# Reshaping a minibinder against a DUF1850 domain-containing protein

A histidine on a β-strand of the target, a DUF1850 domain-containing protein from Gammaproteobacteria, meets an 80-residue minibinder through backbone hydrogen bonds and side-chain packing alike. All structures and binding effects described here, however plausible, are computed predictions rather than measurements.

Target sequence: MLSKRHNKQWLFTLGAITALSVFIVSRPMSVVQFASDDFKCTSSLHTFELQWIHSVEKELWQETYAIAGQQLLLTATQFKTFGAGTPSSADVIASTDGWLHYKIDRLLPRIHWVVSRNVKSTVLTELGIWPLYQDFADYAEIQIQVMQVPRWHYFTQESCDDYFKRP

Starting binder: DDDDPDVQYLYSRMEDFYADNPNVEEVSYEGFRDEDDPDIIHFGAEIFAGDDQYIMPEKPGTAEEMDDLVDMFFGIVLSN

Predicted complex (target, then binder):
């Protein structure tokens, strides 16, 4: 009969499991915070788009952002092909369905976005659409930034994801 | 339009803000008079300051309303 495993081996196994668990839940993660005055929420998005209506012929404009470490990366601007207001300094990547796609690789610590009902300021994500103009005062400032938080802390914060699934 | 005095005034306000504030790295703006309602201007702007990006998407309003919005936008930039 093999020697019985006693409390010492079980204690070492429990200690290893505990240490691994603390390591996993304490690992930092990047989250995106959306904040205004009295409101804030976070999400584990890797990318999102800011969308609004350009007043000329009521075309949609979009800016695409990705998470890059502790910063936001503005990766592209898209709008429908028109004459006036076209950016001249950005590289053109592609045109799909009448959209121009300008590649912009700009790192930003934070965005301050003034929302408006007239242009229907909206956040687009893989999880859904958040029409900010419906939930905030007209001309409210929405601050968007990346935060590094432990994984356990993320689950204690108000989630932006509940707003992305709104119909 | 290039020669609309209300639009040109708003442009000058953006340029003055850039000139007067050394932490402002870049300004971008566009405005035009509404084709159907002569009392309405469309104006939008973007400011990069302190490495942050500030966006006021194009909005319609009277010249006075746009001037007030530009004041508010500058206040947001200056408060950070």
């Amino acid at each position: 009969m093999l020697s019985k495993r006693h409390n010492k081996q079980w204690l070492f196994t429990l200690g290893a499991i505990t240490a691994l668990s603390v390591f996993i839940v304490s690992r930092p993660m990047s989250v995106v915070q959306f904040a205004s005055d009295d409101f804030k929420c976070t999400s584990s998005l890797h990318t999102f788009e800011l969308q609004w209506i350009h007043s000329v012929e009521k075309e949609l404009w979009q800016e695409t952002y990705a998470i890059a470490g502790q910063q936001l990366l503005l990766t592209a601007t898209q709008f429908k092909t028109f004459g006036a207001g076209t950016p001249s300094s950005a590289d053109v990547i592609a045109s799909t369905d009448g959209w121009l796609h300008y590649k912009i690789d700009r790192l930003l610590p934070r965005i301050h976005w003034v929302v408006s009902r007239n242009v229907k300021s909206t956040v687009l994500t893989e999880l859904g659409i958040w029409p900010l103009y419906q939930d905030f005062a007209d001309y409210a400032e929405i601050q968007i930034q990346v935060m590094q938080v432990p994984r356990w802390h993320y689950f204690t914060q108000e989630s932006c994801d509940d707003y992305f699934k709104r119909p | 339009d290039d020669d609309d005095p209300d639009v040109q005034y708003l442009y000058s306000r953006m340029e003055d803000f850039y000139a007067d504030n050394p932490n402002v790295e870049e300004v971008s703006y566009e405005g035009f008079r509404d084709e159907d309602d002569p009392d309405i201007i469309h104006f939008g702007a973007e400011i990069f300051a302190g490495d942050d990006q500030y966006i006021m998407p194009e909005k319609p309003g009277t010249a006075e309303e746009m001037d007030d919005l530009v004041d508010m936008f500058f206040g947001i930039v200056l408060s950070n």

The binder's third strand pairs with the target's backbone at R110, H112 and V114. Its second strand covers target R106 and L108, and its second helix rests on target V114, Y139 and E141. Each round places a binder mutation in the baseline, meaning the best design so far.

## The paired strand and its neighbor

For the D52T variant, the interface with the target is predicted to bind far worse. In the starting design, D52 of the third strand packs against target R110 and H112, forming a salt bridge with the arginine and a hydrogen bond with the histidine. With threonine, the binder cannot be placed reliably. One plausible reason is that the β-branched side chain cannot present a polar group to the histidine as aspartate does.

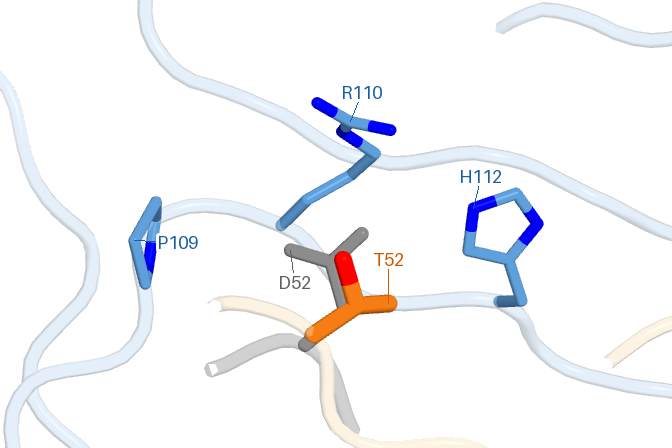
Binder mutation D52T is shown with the old side chain in gray, the new one in orange, and target P109, R110 and H112 in blue. In every panel, a dashed line is a polar contact in that particular model; the text follows the consensus of the predictions, so the two can differ.

As for D52W, the binder ends up with much weaker predicted binding. No dependable arrangement of the complex emerges, so the new contacts are unknown. The bulky indole probably fits poorly where a small polar group meets target R110 and H112, and the starting design remains the baseline.

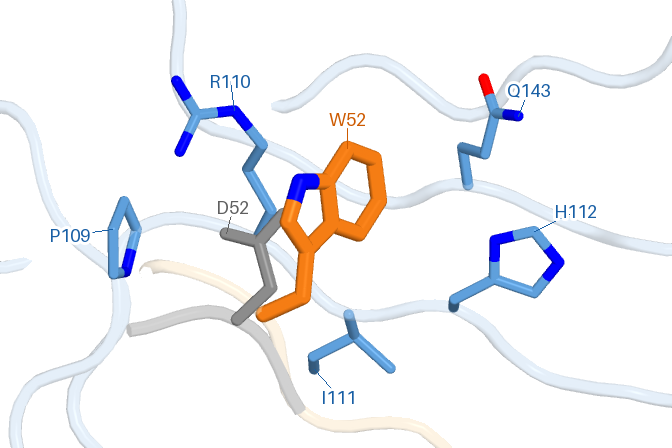
D52W is shown with target P109, R110, I111, H112 and Q143.

Engineered into the baseline, the F48Y mutation tightens predicted binding and is carried forward. This second-strand position lies against target R106 and L108 with either ring. The added hydroxyl may suit the polar surroundings of the arginine, but no new contact accounts for the gain.

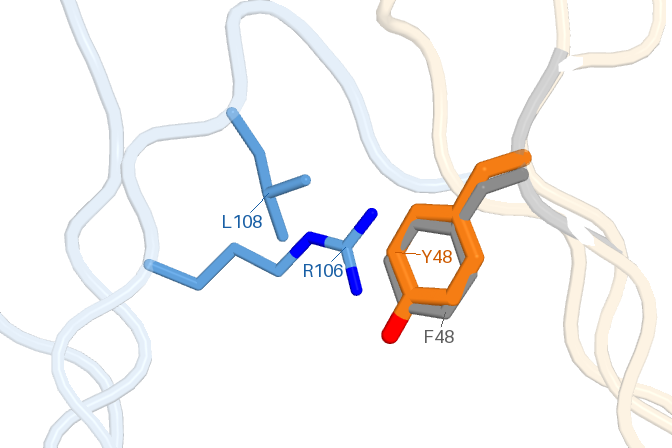
F48Y is shown beside target R106 and L108.

It seems that Y54Q, when placed in the baseline, is highly unfavorable to modelled binding. In the starting complex, this third-strand tyrosine both leans on target H112 and hydrogen-bonds to it, whereas the glutamine variant finds no convincing position on the target. Since glutamine can also form hydrogen bonds, the aromatic ring is the likelier loss. The tyrosine stays.

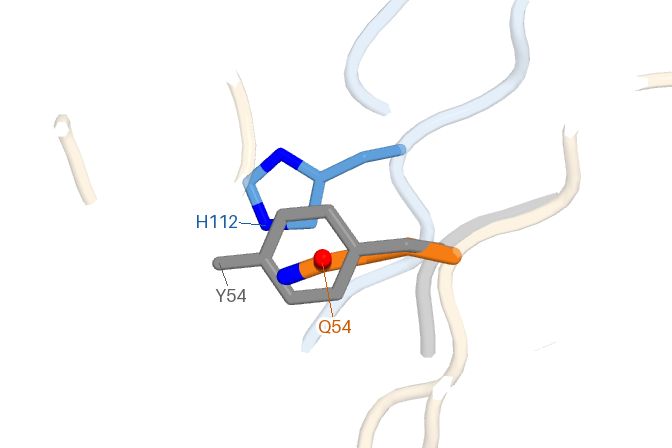
Y54Q is shown near target H112, with the variant laid onto the earlier design's pose.

For the D52Y variant, the computed interface is far weaker, and the mutation is discarded. The aspartate's contacts with target R110 and H112 give way to a complex of uncertain geometry. Together with the tryptophan result, this suggests that the site accommodates large rings poorly, even one bearing a hydroxyl.

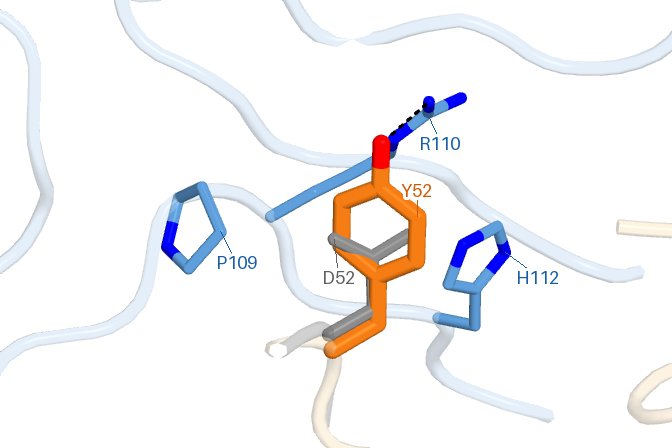
D52Y is shown with target P109, R110 and H112.

As for Q53Y, the binder is predicted to bind better, and F48Y/Q53Y becomes the baseline. The third-strand glutamine hydrogen-bonds to target Y65 and touches target L108. Tyrosine hydrogen-bonds to target E63 instead and packs against target E63, L108 and I111, while the backbone pairing with target R110 and H112 persists. Fuller coverage of the hydrophobic patch beside the paired strands is a reasonable explanation.

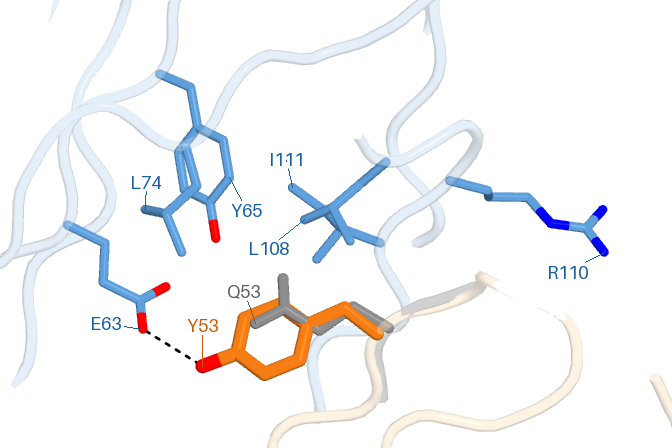
Q53Y is shown among target E63, Y65, L74, L108, R110 and I111.

Introduced into the baseline, the D52N mutation roughly preserves predicted binding and is not adopted. Asparagine keeps the hydrogen bond and packing with target H112 but gives up the salt bridge and packing with target R110. Elsewhere, binder D51 gains a backbone hydrogen bond to target R110, and binder N80 loses its packing against the histidine. The charge thus appears dispensable, which points to shape and hydrogen-bond geometry as what threonine and the aromatic residues lack.

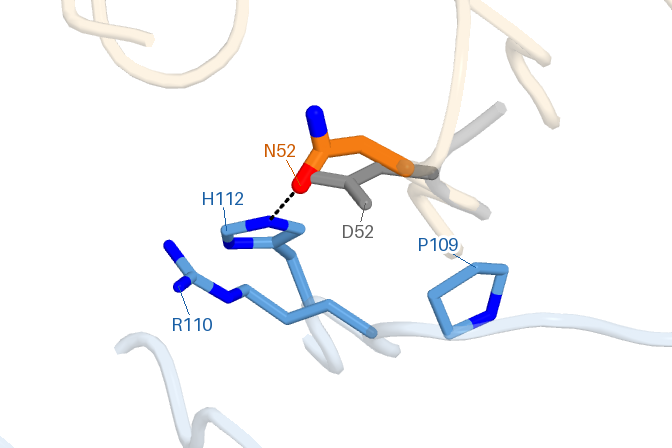
D52N is shown next to target P109, R110 and H112.

It seems that I55V is strongly unfavorable to predicted binding, so isoleucine is retained. Both residues pair the third strand with the backbone of target H112 and V114, and both rest on target W113. The only contact lost is between neighboring binder M56 and target V114. Removing one methylene group may loosen the local fit, although the contacts do not fully explain so large a drop.

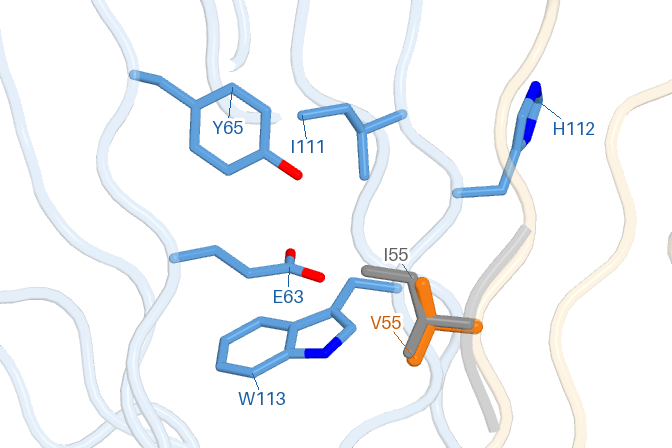
I55V is shown with target E63, Y65, I111, H112 and W113.

## An outlying loop and the hydrophobic patch

For the T62D variant, the interface is expected to bind better, making F48Y/Q53Y/T62D the baseline. Neither residue at this loop position holds a lasting contact with the target. Elsewhere, binder D51 gains a backbone hydrogen bond to target R110, while binder E58 stops packing against target H54. The benefit may arise indirectly, through loop shape or overall charge, but the contacts leave its cause open.

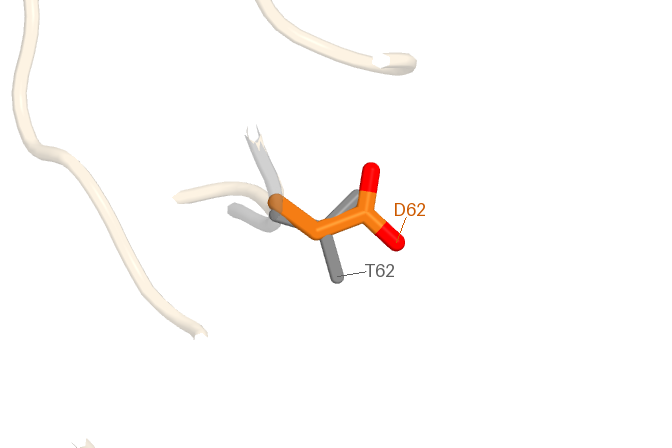
T62D is shown with no target residue close enough to be drawn.

As for Y53V, the binder ends up binding far worse in the prediction, and the baseline stands. Valine maintains the strand pairing and still touches target L108 and I111, but the hydrogen bond to target E63 disappears. That bond need not be the cause, because the side chain also becomes much shorter and β-branched, and it may fill the patch less well.

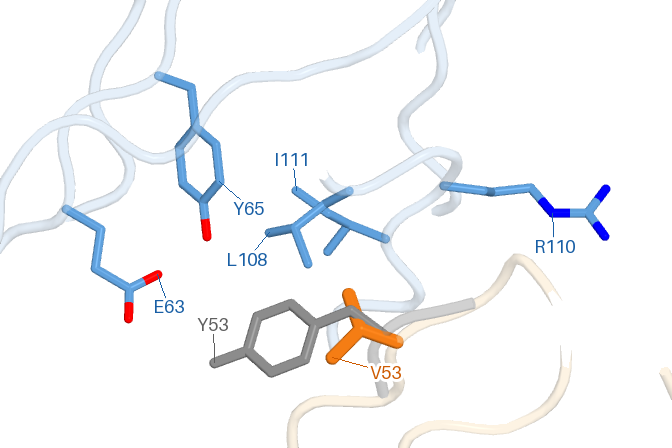
Y53V is shown among target E63, Y65, L108, R110 and I111.

## The fourth strand

Built into the baseline, the P60N mutation leaves modelled binding about the same and is not kept. Proline packs against target N118, which asparagine only grazes. Meanwhile, binder P57 gains packing on target V114 as binder M56 loses it, and binder E58 gains a hydrogen bond to the backbone of target S55. These shifts may offset one another, or the proline contact may contribute little.

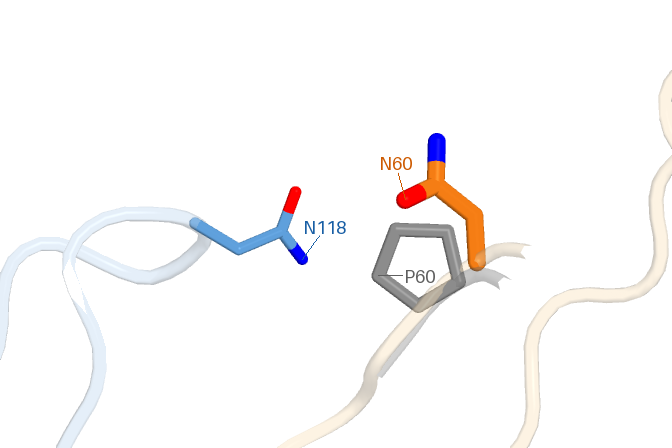
P60N is shown beside target N118.

It seems that K59E, when placed in the baseline, is favorable to predicted binding, and it is carried forward. Lysine and glutamate each hydrogen-bond to target S116 and lie against target Y139, so the charge reverses while the partners stay the same. Adjacent binder E58 gains a hydrogen bond to the backbone of target S55, but that bond also appears with P60N without a net benefit. A better electrostatic match is possible, though no new salt bridge supports the idea.

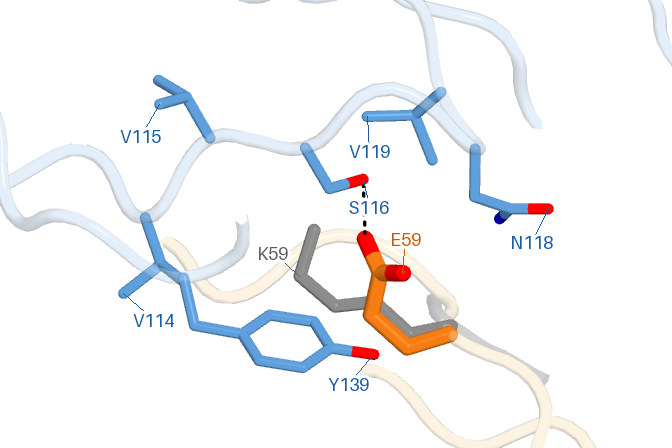
K59E is shown with target V114, V115, S116, N118, V119 and Y139.

## The flanks of the paired strand

For the N80S variant, the interface is predicted to bind about as well as before, and the baseline is unchanged. By this stage the binder's C-terminal asparagine only brushes target H112 and E141, and serine makes similarly faint contact with the histidine alone. Such a peripheral residue probably has little to lose.

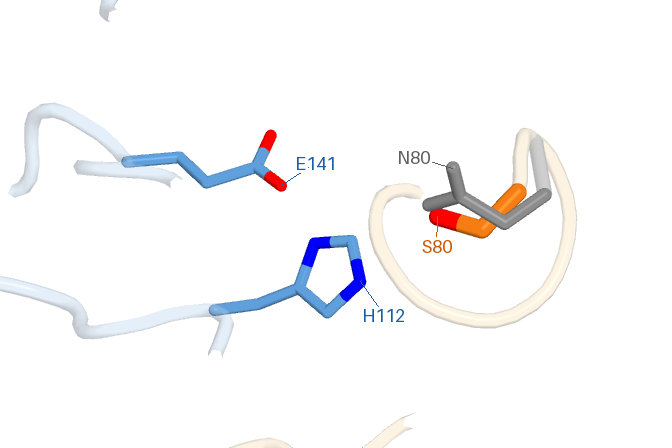
N80S is shown near target H112 and E141.

As for Y53L, computed binding ends up roughly level with the baseline, which keeps its tyrosine. Leucine retains the backbone pairing and the packing on target L108 but loses the contacts with target E63 and I111. Binder N80 gains packing on target H112, while binder D51 and E58 lose their hydrogen bonds to target R110 and S55, respectively.

The tyrosine's hydrogen bond therefore appears unnecessary. Contacts alone do not explain why leucine fares so much better than valine. The series suggests a preference for a largely hydrophobic side chain that reaches farther than valine and lacks its β-branch.

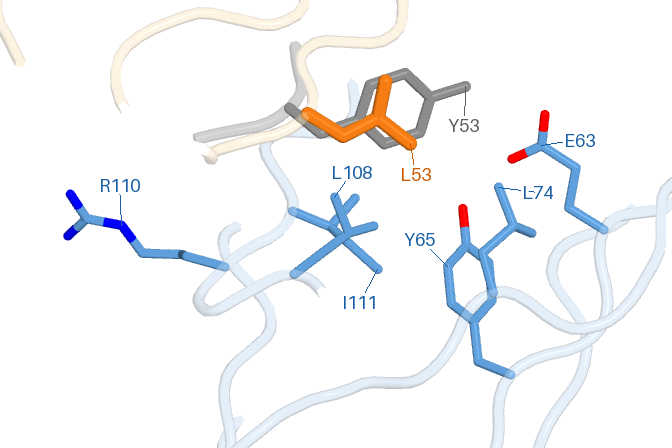
Y53L is shown among target E63, Y65, L74, L108, R110 and I111.

Engineered into the baseline, the M72H mutation largely preserves predicted binding and is not adopted. Methionine, on the second helix, makes only glancing contact with target V114 and Y139, whereas histidine hydrogen-bonds to the backbone of that tyrosine. Binder H42 also gains packing on target S55 as binder E58 loses its hydrogen bond there. The histidine's new bond may do no more than repay the cost of taking polar groups out of water.

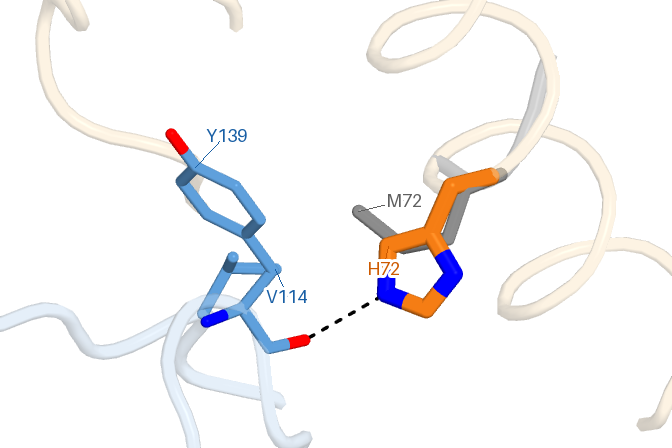
M72H is shown with target V114 and Y139.

## The interface as a whole

The best design overall is F48Y/Q53Y/K59E/T62D. It is predicted to bind far better than the starting design, and its interface is modelled with confidence.

Final binder: DDDDPDVQYLYSRMEDFYADNPNVEEVSYEGFRDEDDPDIIHFGAEIYAGDDYYIMPEEPGDAEEMDDLVDMFFGIVLSN

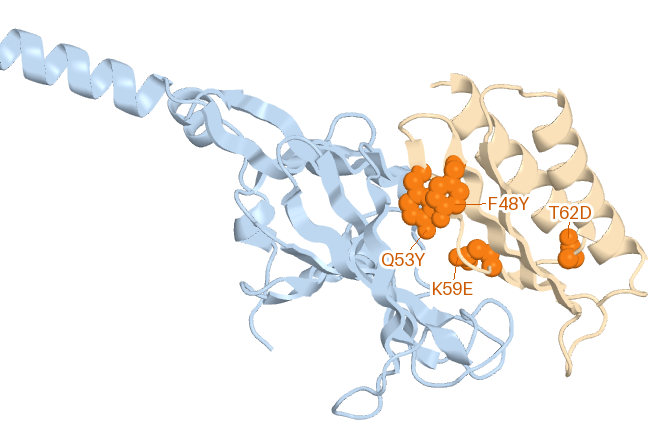
The final complex is shown with the target in pale blue, the binder in pale orange, and the side chains that differ from the start as orange spheres.

The predictions favor a binder whose third strand pairs with target R110 through V114, with binder positions 52 to 55 carrying the interface. Position 52 suits aspartate or asparagine, compact residues that hydrogen-bond to target H112. Position 53 suits tyrosine or leucine over target L108, position 54 a tyrosine ring against target H112, and position 55 isoleucine against target W113.

Around this core, the predictions favor tyrosine at binder position 48 and acidic residues at 59 and 62, for less certain reasons, while the mutations tried at 60, 72 and 80 make little difference. The choices to avoid, all expected to weaken binding sharply, lie on the binder's paired strand: threonine or a large aromatic residue at 52, glutamine at 54, and valine at either 53 or 55.